The target is a bacterial DUF1488 domain-containing protein: MSNVLIEGRFVVCAACRYGDLIVCGARHYDMVMHSQLRQIREDKLFDFEAVGRAEQGFIDQFGVFMSREEAFKVAKAAGQLNVRRLKTPHPDSTELFSEDLY

The starting binder is a nanobody: QVQLQESGGGLVQAGGSLRLSCAASGRTFSDLDMGWFRQAPGKEREFVTAISWSGGSTNYADSVKGRFTISRDNAKNTAYLQMNSLKPEDTAVYYCAGLVDDPDSPDGLSLYWGQGTQVTVSS

Structure prediction before any mutation:
């Protein structure tokens, strides 16, 4: 598939995906995500095997989940990388972390 | 950190009853989903039942529905498994488990296990 979806896309927030379930926050496993996980655990029992199967990534403005690698490309193209990431001695890293945005 | 300690296992005749307890210490018990698993000799560990942190949701393996009941007492930091109408095929080591969302864990979740308690059901 073409990468035309990178152009005009923005990384909006950090996200974790557990199968079909996505939780979002400012940073991975912050208090916003924790609150969502806690409420979801009230409505359903998590599969105890879900431990170790979380996918960490990001959401774009269309609500589409992205891996850390895809999100890095999107954030770089959109000019979203902060000065700390731009000053990093490992500029060839291909993964986005929420600290890179804010 | 959470530490889990099972008790209440033993030998019982078929048709009998046992109540297992799982006492939690360390972190706040009221944050944990609690579960029971079992492992018979030569078999993989299998899910038996679980109860959400609030007590609002429960789930049971088909093989134990109607015979086993999970409950929790947050004031005593303890989960219980009431086992009725026991059958020889219920013979296993029973393990208590606790699950919590954990912002400091690399997976956002932490899973804790007890050491197990033996249940033996004789004919």
């Amino acid at each position: 598939m073409s990468n035309v979806l990178i152009e005009g896309r923005f990384v909006v927030c950090a996200a974790c995906r557990y199968g079909d379930l996505i939780v979002c926050g400012a940073r991975h496993y912050d208090m916003v995500m924790h609150s969502q996980l806690r409420q979801i655990r009230e409505d359903k029992l998590f599969d105890f095997e879900a431990v170790g199967r979380a996918e960490q990534g990001f959401i774009d403005q269309f609500g589409v989940f992205m891996s850390r690698e895809e999100a890095f490309k999107v954030a770089k193209a959109a000019g979203q990388l902060n000065v700390r990431r731009l000053k990093t001695p490992h500029p060839d890293s291909t993964e986005l972390f929420s600290e890179d945005l804010y | 950190q959470v530490q889990l300690q099972e008790s209440g296992g033993g030998l019982v005749q078929a048709g009998g009853s046992l109540r297992l307890s799982c006492a939690a210490s360390g972190r706040t018990f009221s944050d944990l989903d609690m579960g029971w698993f079992r492992q018979a000799p030569g078999k993989e560990r299998e899910f038996v039942t679980a109860i959400s942190w609030s007590g609002g949701s429960t789930n049971y393996a088909d093989s134990v529905k109607g015979r086993f009941t999970i409950s929790r007492d947050n004031a005593k930091n303890t989960a219980y498994l009431q086992m009725n109408s026991l059958k020889p095929e219920d013979t296993a080591v029973y393990y208590c488990a606790g699950l919590v969302d954990d912002p400091d864990s690399p997976d956002g979740l932490s899973l804790y296990w007890g050491q197990g308690t033996q249940v033996t059901v004789s004919s």

The site is largely helical. Target Arg41 forms salt bridges with binder Asp33 in CDR1 and Asp101 in CDR3. Beside it, target Leu45, Phe46, Phe48 and Val51 make a hydrophobic patch, while CDR3 also reaches target Tyr18, Tyr29, His34 and Leu37. Numbering is sequential along each chain, with no antibody scheme.

All structures and outcomes here are computed rather than measured. Each mutant is made from, and compared with, the current lead, initially the starting binder. Replacements are always in the binder.

## Mutant 1

Asp33Glu lengthens the partner of target Arg41, and Ser54Asn alters a residue without steady contacts. Ala50Trp adds bulk against target Leu45 and Phe48, as Leu109Phe does against target Tyr18, Phe46 and Val51.

The combination appears to impair predicted binding severely and is dropped. No reliable placement emerges, so crowding by the larger side chains is only an inference.

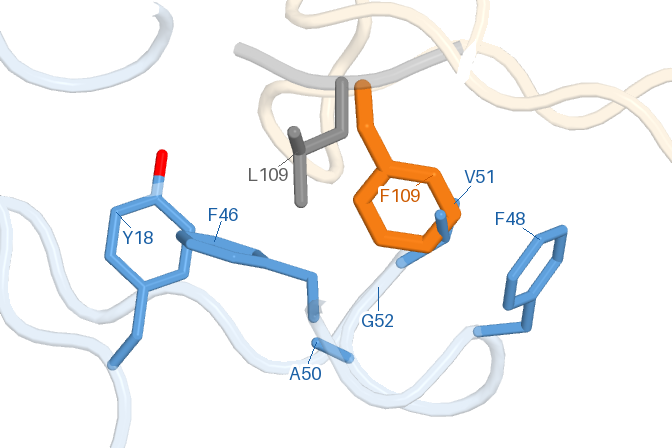
Leu109Phe is overlaid on the earlier pose near target Tyr18, Phe46 and Val51, with the old side chain gray, the new one orange and the target blue. Here and below, any dashes link polar atoms that lie close in one sampled model; the discussion ignores those that don't recur across predictions.

## Mutant 2

Ser30Gln and Ser54Arg change residues lacking steady contacts. Ser52Val and Thr58Glu change two that graze target Leu45, the former also Arg41.

This set is predicted to weaken binding greatly and is discarded. Its position on the target is uncertain, and the sparse original contacts do not explain why.

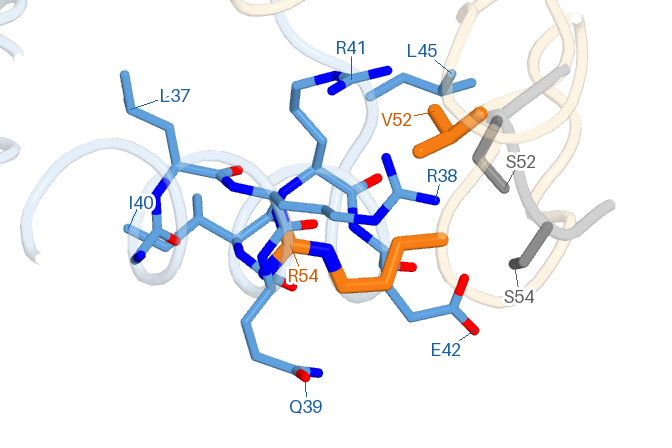
Ser52Val and Ser54Arg are overlaid on the earlier pose near target Arg41, Glu42 and Leu45.

## Mutant 3

Asp102Val, Pro106Ser, Asp107Pro and Gly108Pro remodel CDR3. Binder Pro106 makes a backbone hydrogen bond to target Gln56, and binder Asp107 hydrogen bonds to target Tyr18, Tyr29 and Gly52. The other two make little contact.

The replacements seem to enhance predicted affinity, and all four enter the current lead. Binder Pro108 now rests against target Cys16, His34 and Leu37. Binder Ser106 hydrogen bonds to target Tyr29, and the Val102 backbone to target His34, although position 107 loses its bonds. The prolines may stiffen the loop in a shape that covers more nonpolar surface.

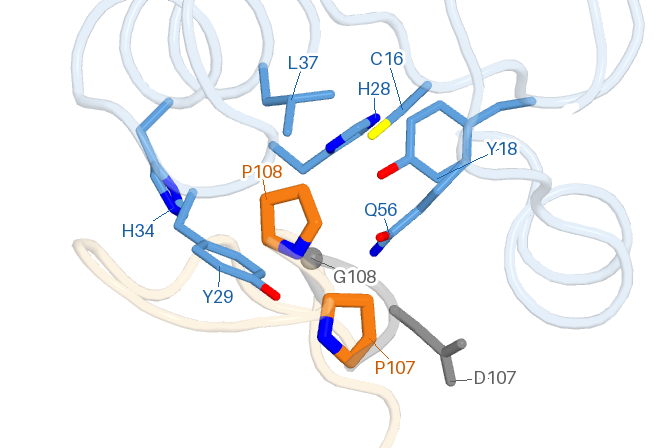
Gly108Pro and Asp107Pro are shown with target Cys16, His34, Leu37 and Gln56.

## Mutant 4

Ile51Val, Val100Asp and Pro103Asn alter light contacts with target Leu45, Arg41 and His34, respectively. Leu109Phe enlarges a residue nestled among target Tyr18, Leu37, Phe46 and Val51.

The computed verdict is a much poorer binder, so the lead stands. No dependable complex results. Both mutants carrying Phe109 fare badly, suggesting limited room there, though neither isolates it.

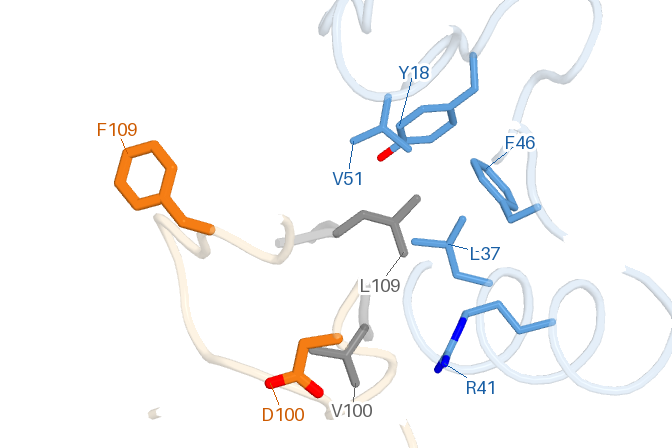
Leu109Phe and Val100Asp are overlaid on the earlier pose near target Tyr18, Arg41 and Phe46.

## Mutant 5

Met34Arg changes a residue that brushes target Phe48, and Pro108Ile removes the ring lying against target Cys16, His34 and Leu37.

This form is predicted to grip far less tightly and is set aside. Its placement is unresolved. Isoleucine may loosen the loop, or arginine may disturb a position usually buried in the nanobody core.

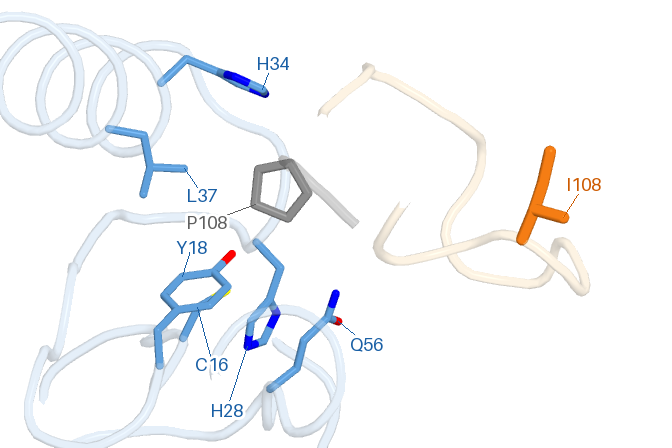
Pro108Ile is overlaid on the earlier pose near target Cys16, His34 and Leu37.

## Mutant 6

Gly35Asn adds a side chain close to target Phe48, while Leu111Val shortens one covering target Phe48 and Val51.

The pair appears to impair predicted binding sharply and is dropped. New contacts cannot be assigned, but an added polar group and a shorter hydrophobic one could both suit this greasy patch poorly.

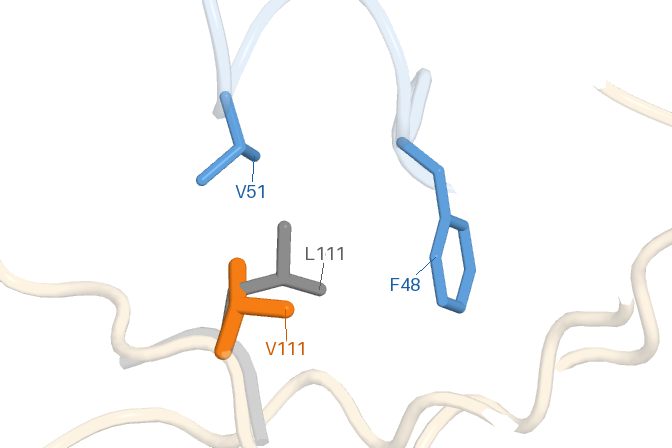
Leu111Val is overlaid on the earlier pose beside target Phe48 and Val51.

## Mutant 7

Asp33Phe removes a salt bridge partner of target Arg41, and Ser106Met replaces the serine hydrogen bonded to target Tyr29.

The calculation predicts much weaker binding, and neither is kept. The pose is uncertain, plausibly because nonpolar side chains cannot sustain those polar interactions.

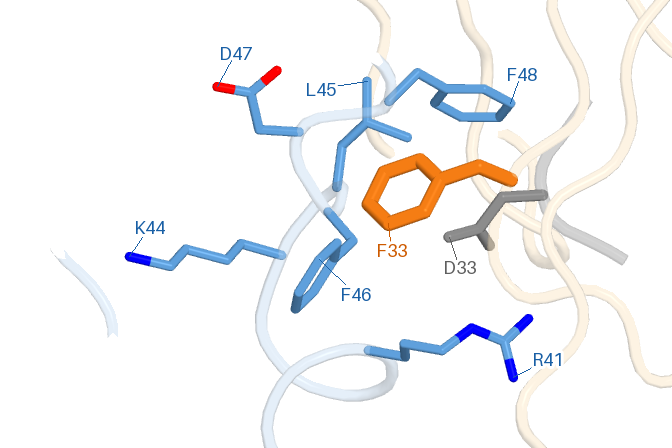
Asp33Phe is overlaid on the earlier pose near target Arg41, Leu45 and Phe48.

## Mutant 8

Ser52Ile and Asn59Ile replace polar CDR2 residues that skim target Leu45.

They seem to diminish predicted affinity greatly and are discarded. No clear binding arrangement emerges. Such faint contacts offer little explanation, though branched side chains might distort CDR2.

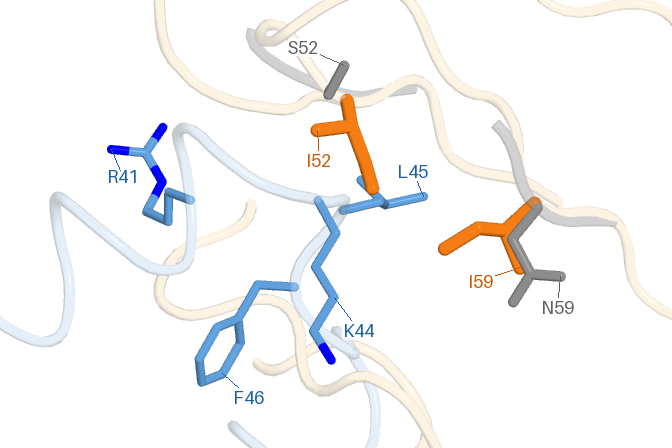
Ser52Ile and Asn59Ile are overlaid on the earlier pose near target Lys44 and Leu45.

## Mutant 9

Asp31Trp, Trp53His and Leu99Tyr change residues hydrogen bonded to target Arg41, the last also lying against target Phe46, Phe48 and Val51. Pro103His alters a glancing contact with target Met31 and His34.

The predicted verdict is a badly impaired binder, leaving the lead unchanged. Without a trustworthy pose, disruption around target Arg41 or a hydroxyl forced into the hydrophobic patch are only possibilities.

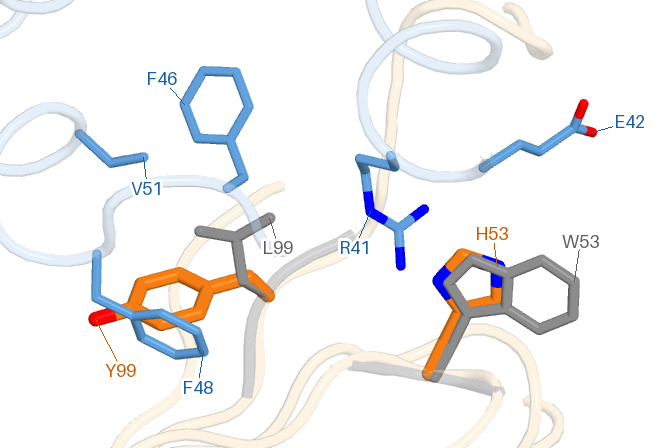
Leu99Tyr and Trp53His are overlaid on the earlier pose near target Arg41, Phe46 and Phe48.

## Mutant 10

Ala50Gly removes a methyl group touching target Leu45 and Phe48. Asp101Tyr replaces an acid that now forms salt bridges with target Arg38 and Arg41.

This form is predicted to grip more tightly and becomes the current lead. Binder Tyr101 lies against target His34, Arg38 and Arg41, hydrogen bonding to the first two. Binder Ser57, Ser105 and Pro107 gain contacts, while Phe47, Gly50, Leu99 and Val102 lose some. Aromatic rings pair well with arginine and histidine, which may repay the lost salt bridges, but the glycine's contribution cannot be separated.

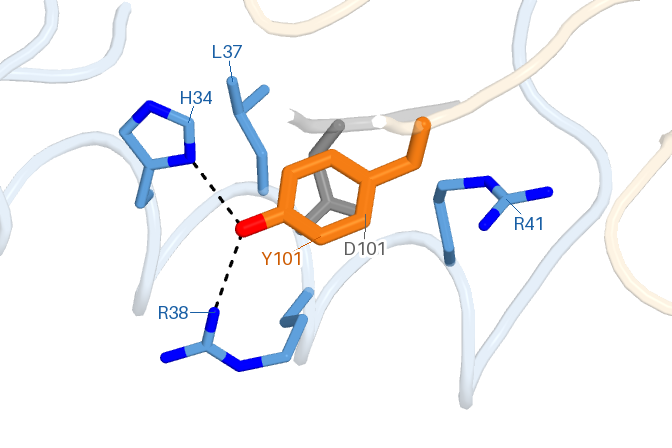
Asp101Tyr is shown with target His34, Leu37, Arg38 and Arg41.

## Mutant 11

Asp33Asn, Trp53Ser and Tyr101Asp all change partners of target Arg41, and Pro107Ser removes a ring touching target Tyr29.

Together they appear to impair predicted binding heavily and are dropped. The complex is poorly defined, perhaps because the arginine loses its established acid partner and its aromatic neighbours at once.

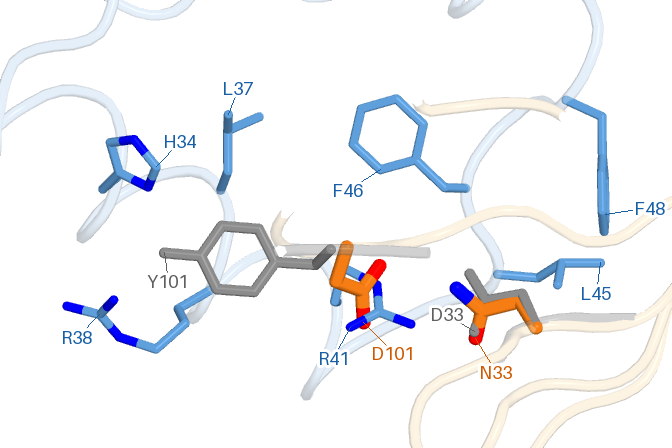
Tyr101Asp and Asp33Asn are overlaid on the earlier pose near target His34, Arg38 and Arg41.

## Mutant 12

Ile51Leu reshapes a residue grazing target Leu45, and Ser110Phe enlarges one without steady contacts.

The pair is predicted to strengthen binding, and both join the current lead. Binder Leu51 and Phe110 only brush target Leu45 and Val51, respectively, so the contacts do not explain the gain.

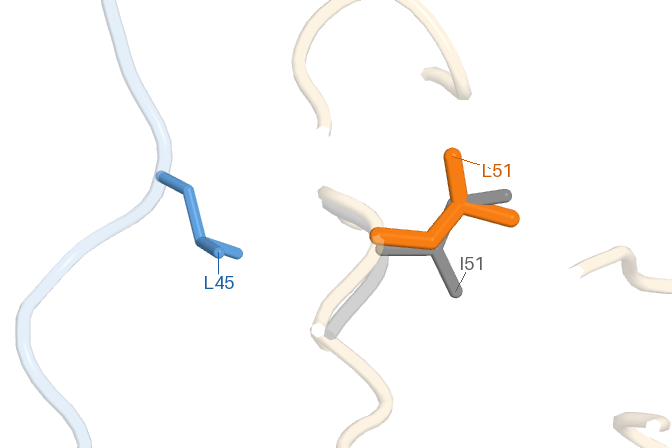
Ile51Leu is shown beside target Leu45.

## Mutant 13

Asp33Asn neutralizes the partner of target Arg41, and Gly35Leu adds bulk near target Phe48. Ser57His changes a contact with target Lys44 and Leu45, and Pro107Asp one with target Tyr29.

The set seems to diminish predicted affinity steeply and is not kept. Its contacts are unreliable, but lost charge pairing or crowding could be responsible.

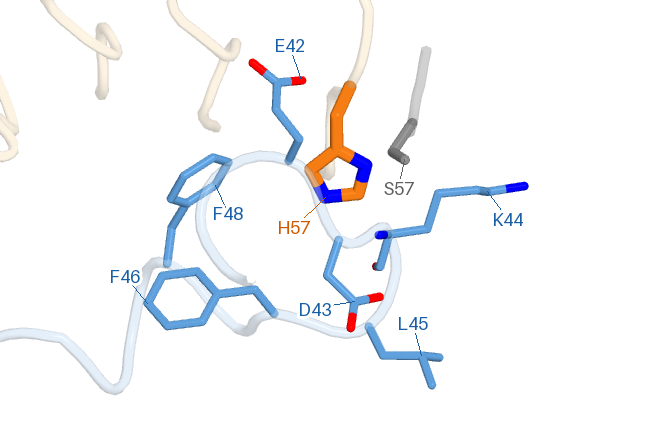
Ser57His is shown near target Lys44 and Leu45.

## Mutant 14

Leu32Phe enlarges a residue lightly touching target Arg41, while Leu111Gly deletes a side chain covering target Phe48 and Val51.

The computed verdict is a far weaker binder with no settled position, so the lead stands. As with Leu111Val, lost hydrophobic cover is a plausible cause, though neither shortening occurs alone.

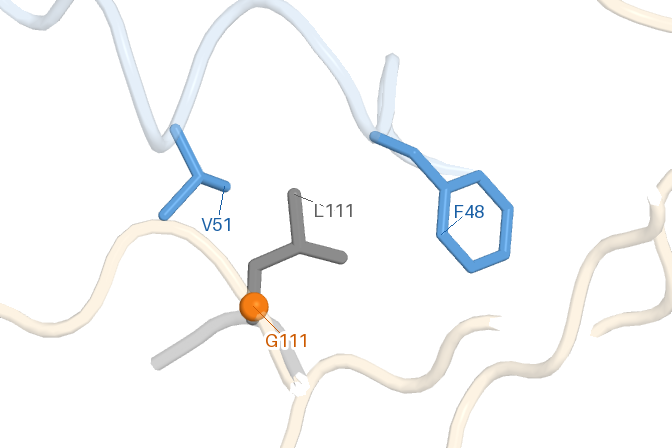
Leu111Gly is overlaid on the earlier pose beside target Phe48 and Val51.

## Mutant 15

Asp33Glu extends the acid facing target Arg41, Leu45 and Phe48. Ser106Pro restores the original residue at a position now touching target Tyr29.

This form is expected to grip much less tightly and is discarded. Its placement is doubtful. The salt bridge may need aspartate's shorter reach, or a third consecutive proline may strain CDR3.

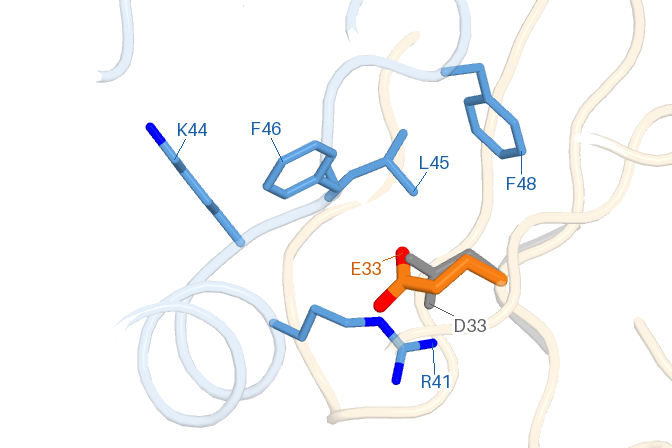
Asp33Glu is overlaid on the earlier pose near target Arg41, Leu45 and Phe48.

## Mutant 16

Asp33Asn removes the charge facing target Arg41, and Ser57Arg adds one beside target Lys44. Ser106Pro and Pro108Gly alter contacts with target Tyr29, the latter also His34 and Leu37.

Binding is predicted to weaken drastically, and the set is dropped. No firm pose emerges. Less favorable charges near the target's basic residues, or a reshaped CDR3, could explain this.

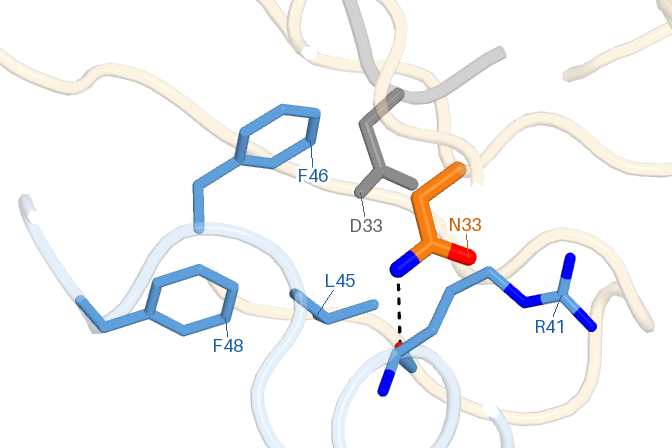
Asp33Asn is shown with target Arg41, Leu45 and Phe48.

## Mutant 17

Asp31Glu lengthens a residue whose backbone hydrogen bonds to target Arg41. Leu99Phe enlarges one set against target Phe46, Phe48 and Val51.

The pair seems to reduce predicted affinity greatly and is not kept. New contacts are uncertain, but together with the Leu99Tyr mutant, this hints that aromatic rings fit position 99 poorly.

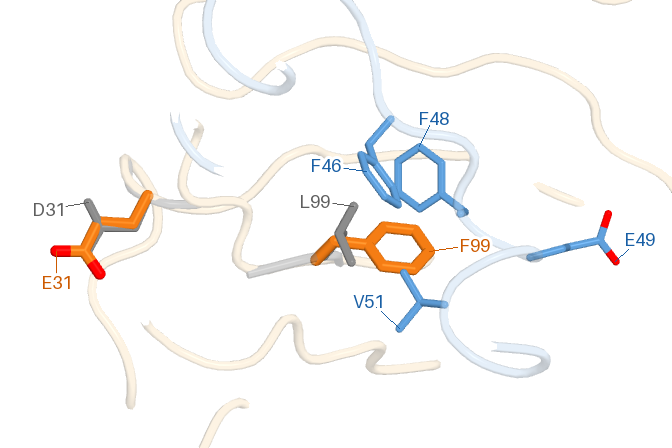
Leu99Phe and Asp31Glu are overlaid on the earlier pose, with target Phe46, Phe48 and Val51 drawn.

## What the predictions favor

The best design is mutant 12, predicted to bind far better than the start: QVQLQESGGGLVQAGGSLRLSCAASGRTFSDLDMGWFRQAPGKEREFVTGLSWSGGSTNYADSVKGRFTISRDNAKNTAYLQMNSLKPEDTAVYYCAGLVYVPDSSPPLFLYWGQGTQVTVSS

It carries Ala50Gly, Ile51Leu, Asp101Tyr, Asp102Val, Pro106Ser, Asp107Pro, Gly108Pro and Ser110Phe.

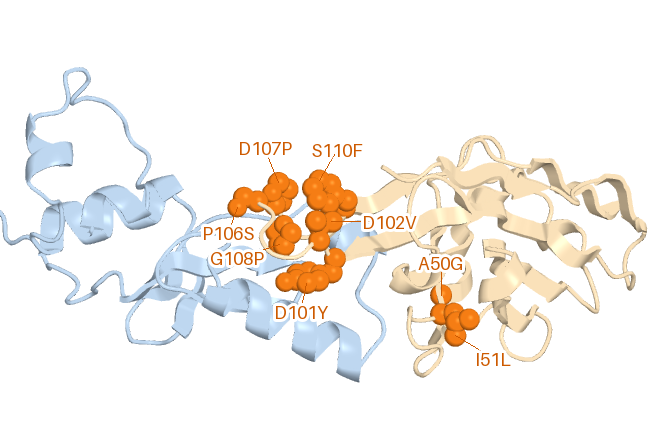
The final complex shows the target in pale blue and the binder in pale orange, with side chains that differ from the start as orange spheres.

Because replacements always come in groups, each positional preference is an inference. Around target Arg41, the predictions favor a short acid at binder position 33, flanked by aromatic Trp53 and Tyr101, with the tyrosine also hydrogen bonding to target His34 and Arg38.

Over target Phe46, Phe48 and Val51, they favor leucines at binder positions 99, 109 and 111, supported by Phe37 and Ala97. Nearby binder positions 35, 50 and 57 do best small. Against target Tyr29, His34 and Leu37, they favor a compact CDR3 segment of Ser106, Pro107 and Pro108.

The predictions argue against replacing binder Asp33, even with glutamate or asparagine, putting aromatic rings at 99 or 109, shortening Leu111, removing the prolines at 107 and 108, or adding bulk beside target Leu45 and Phe48.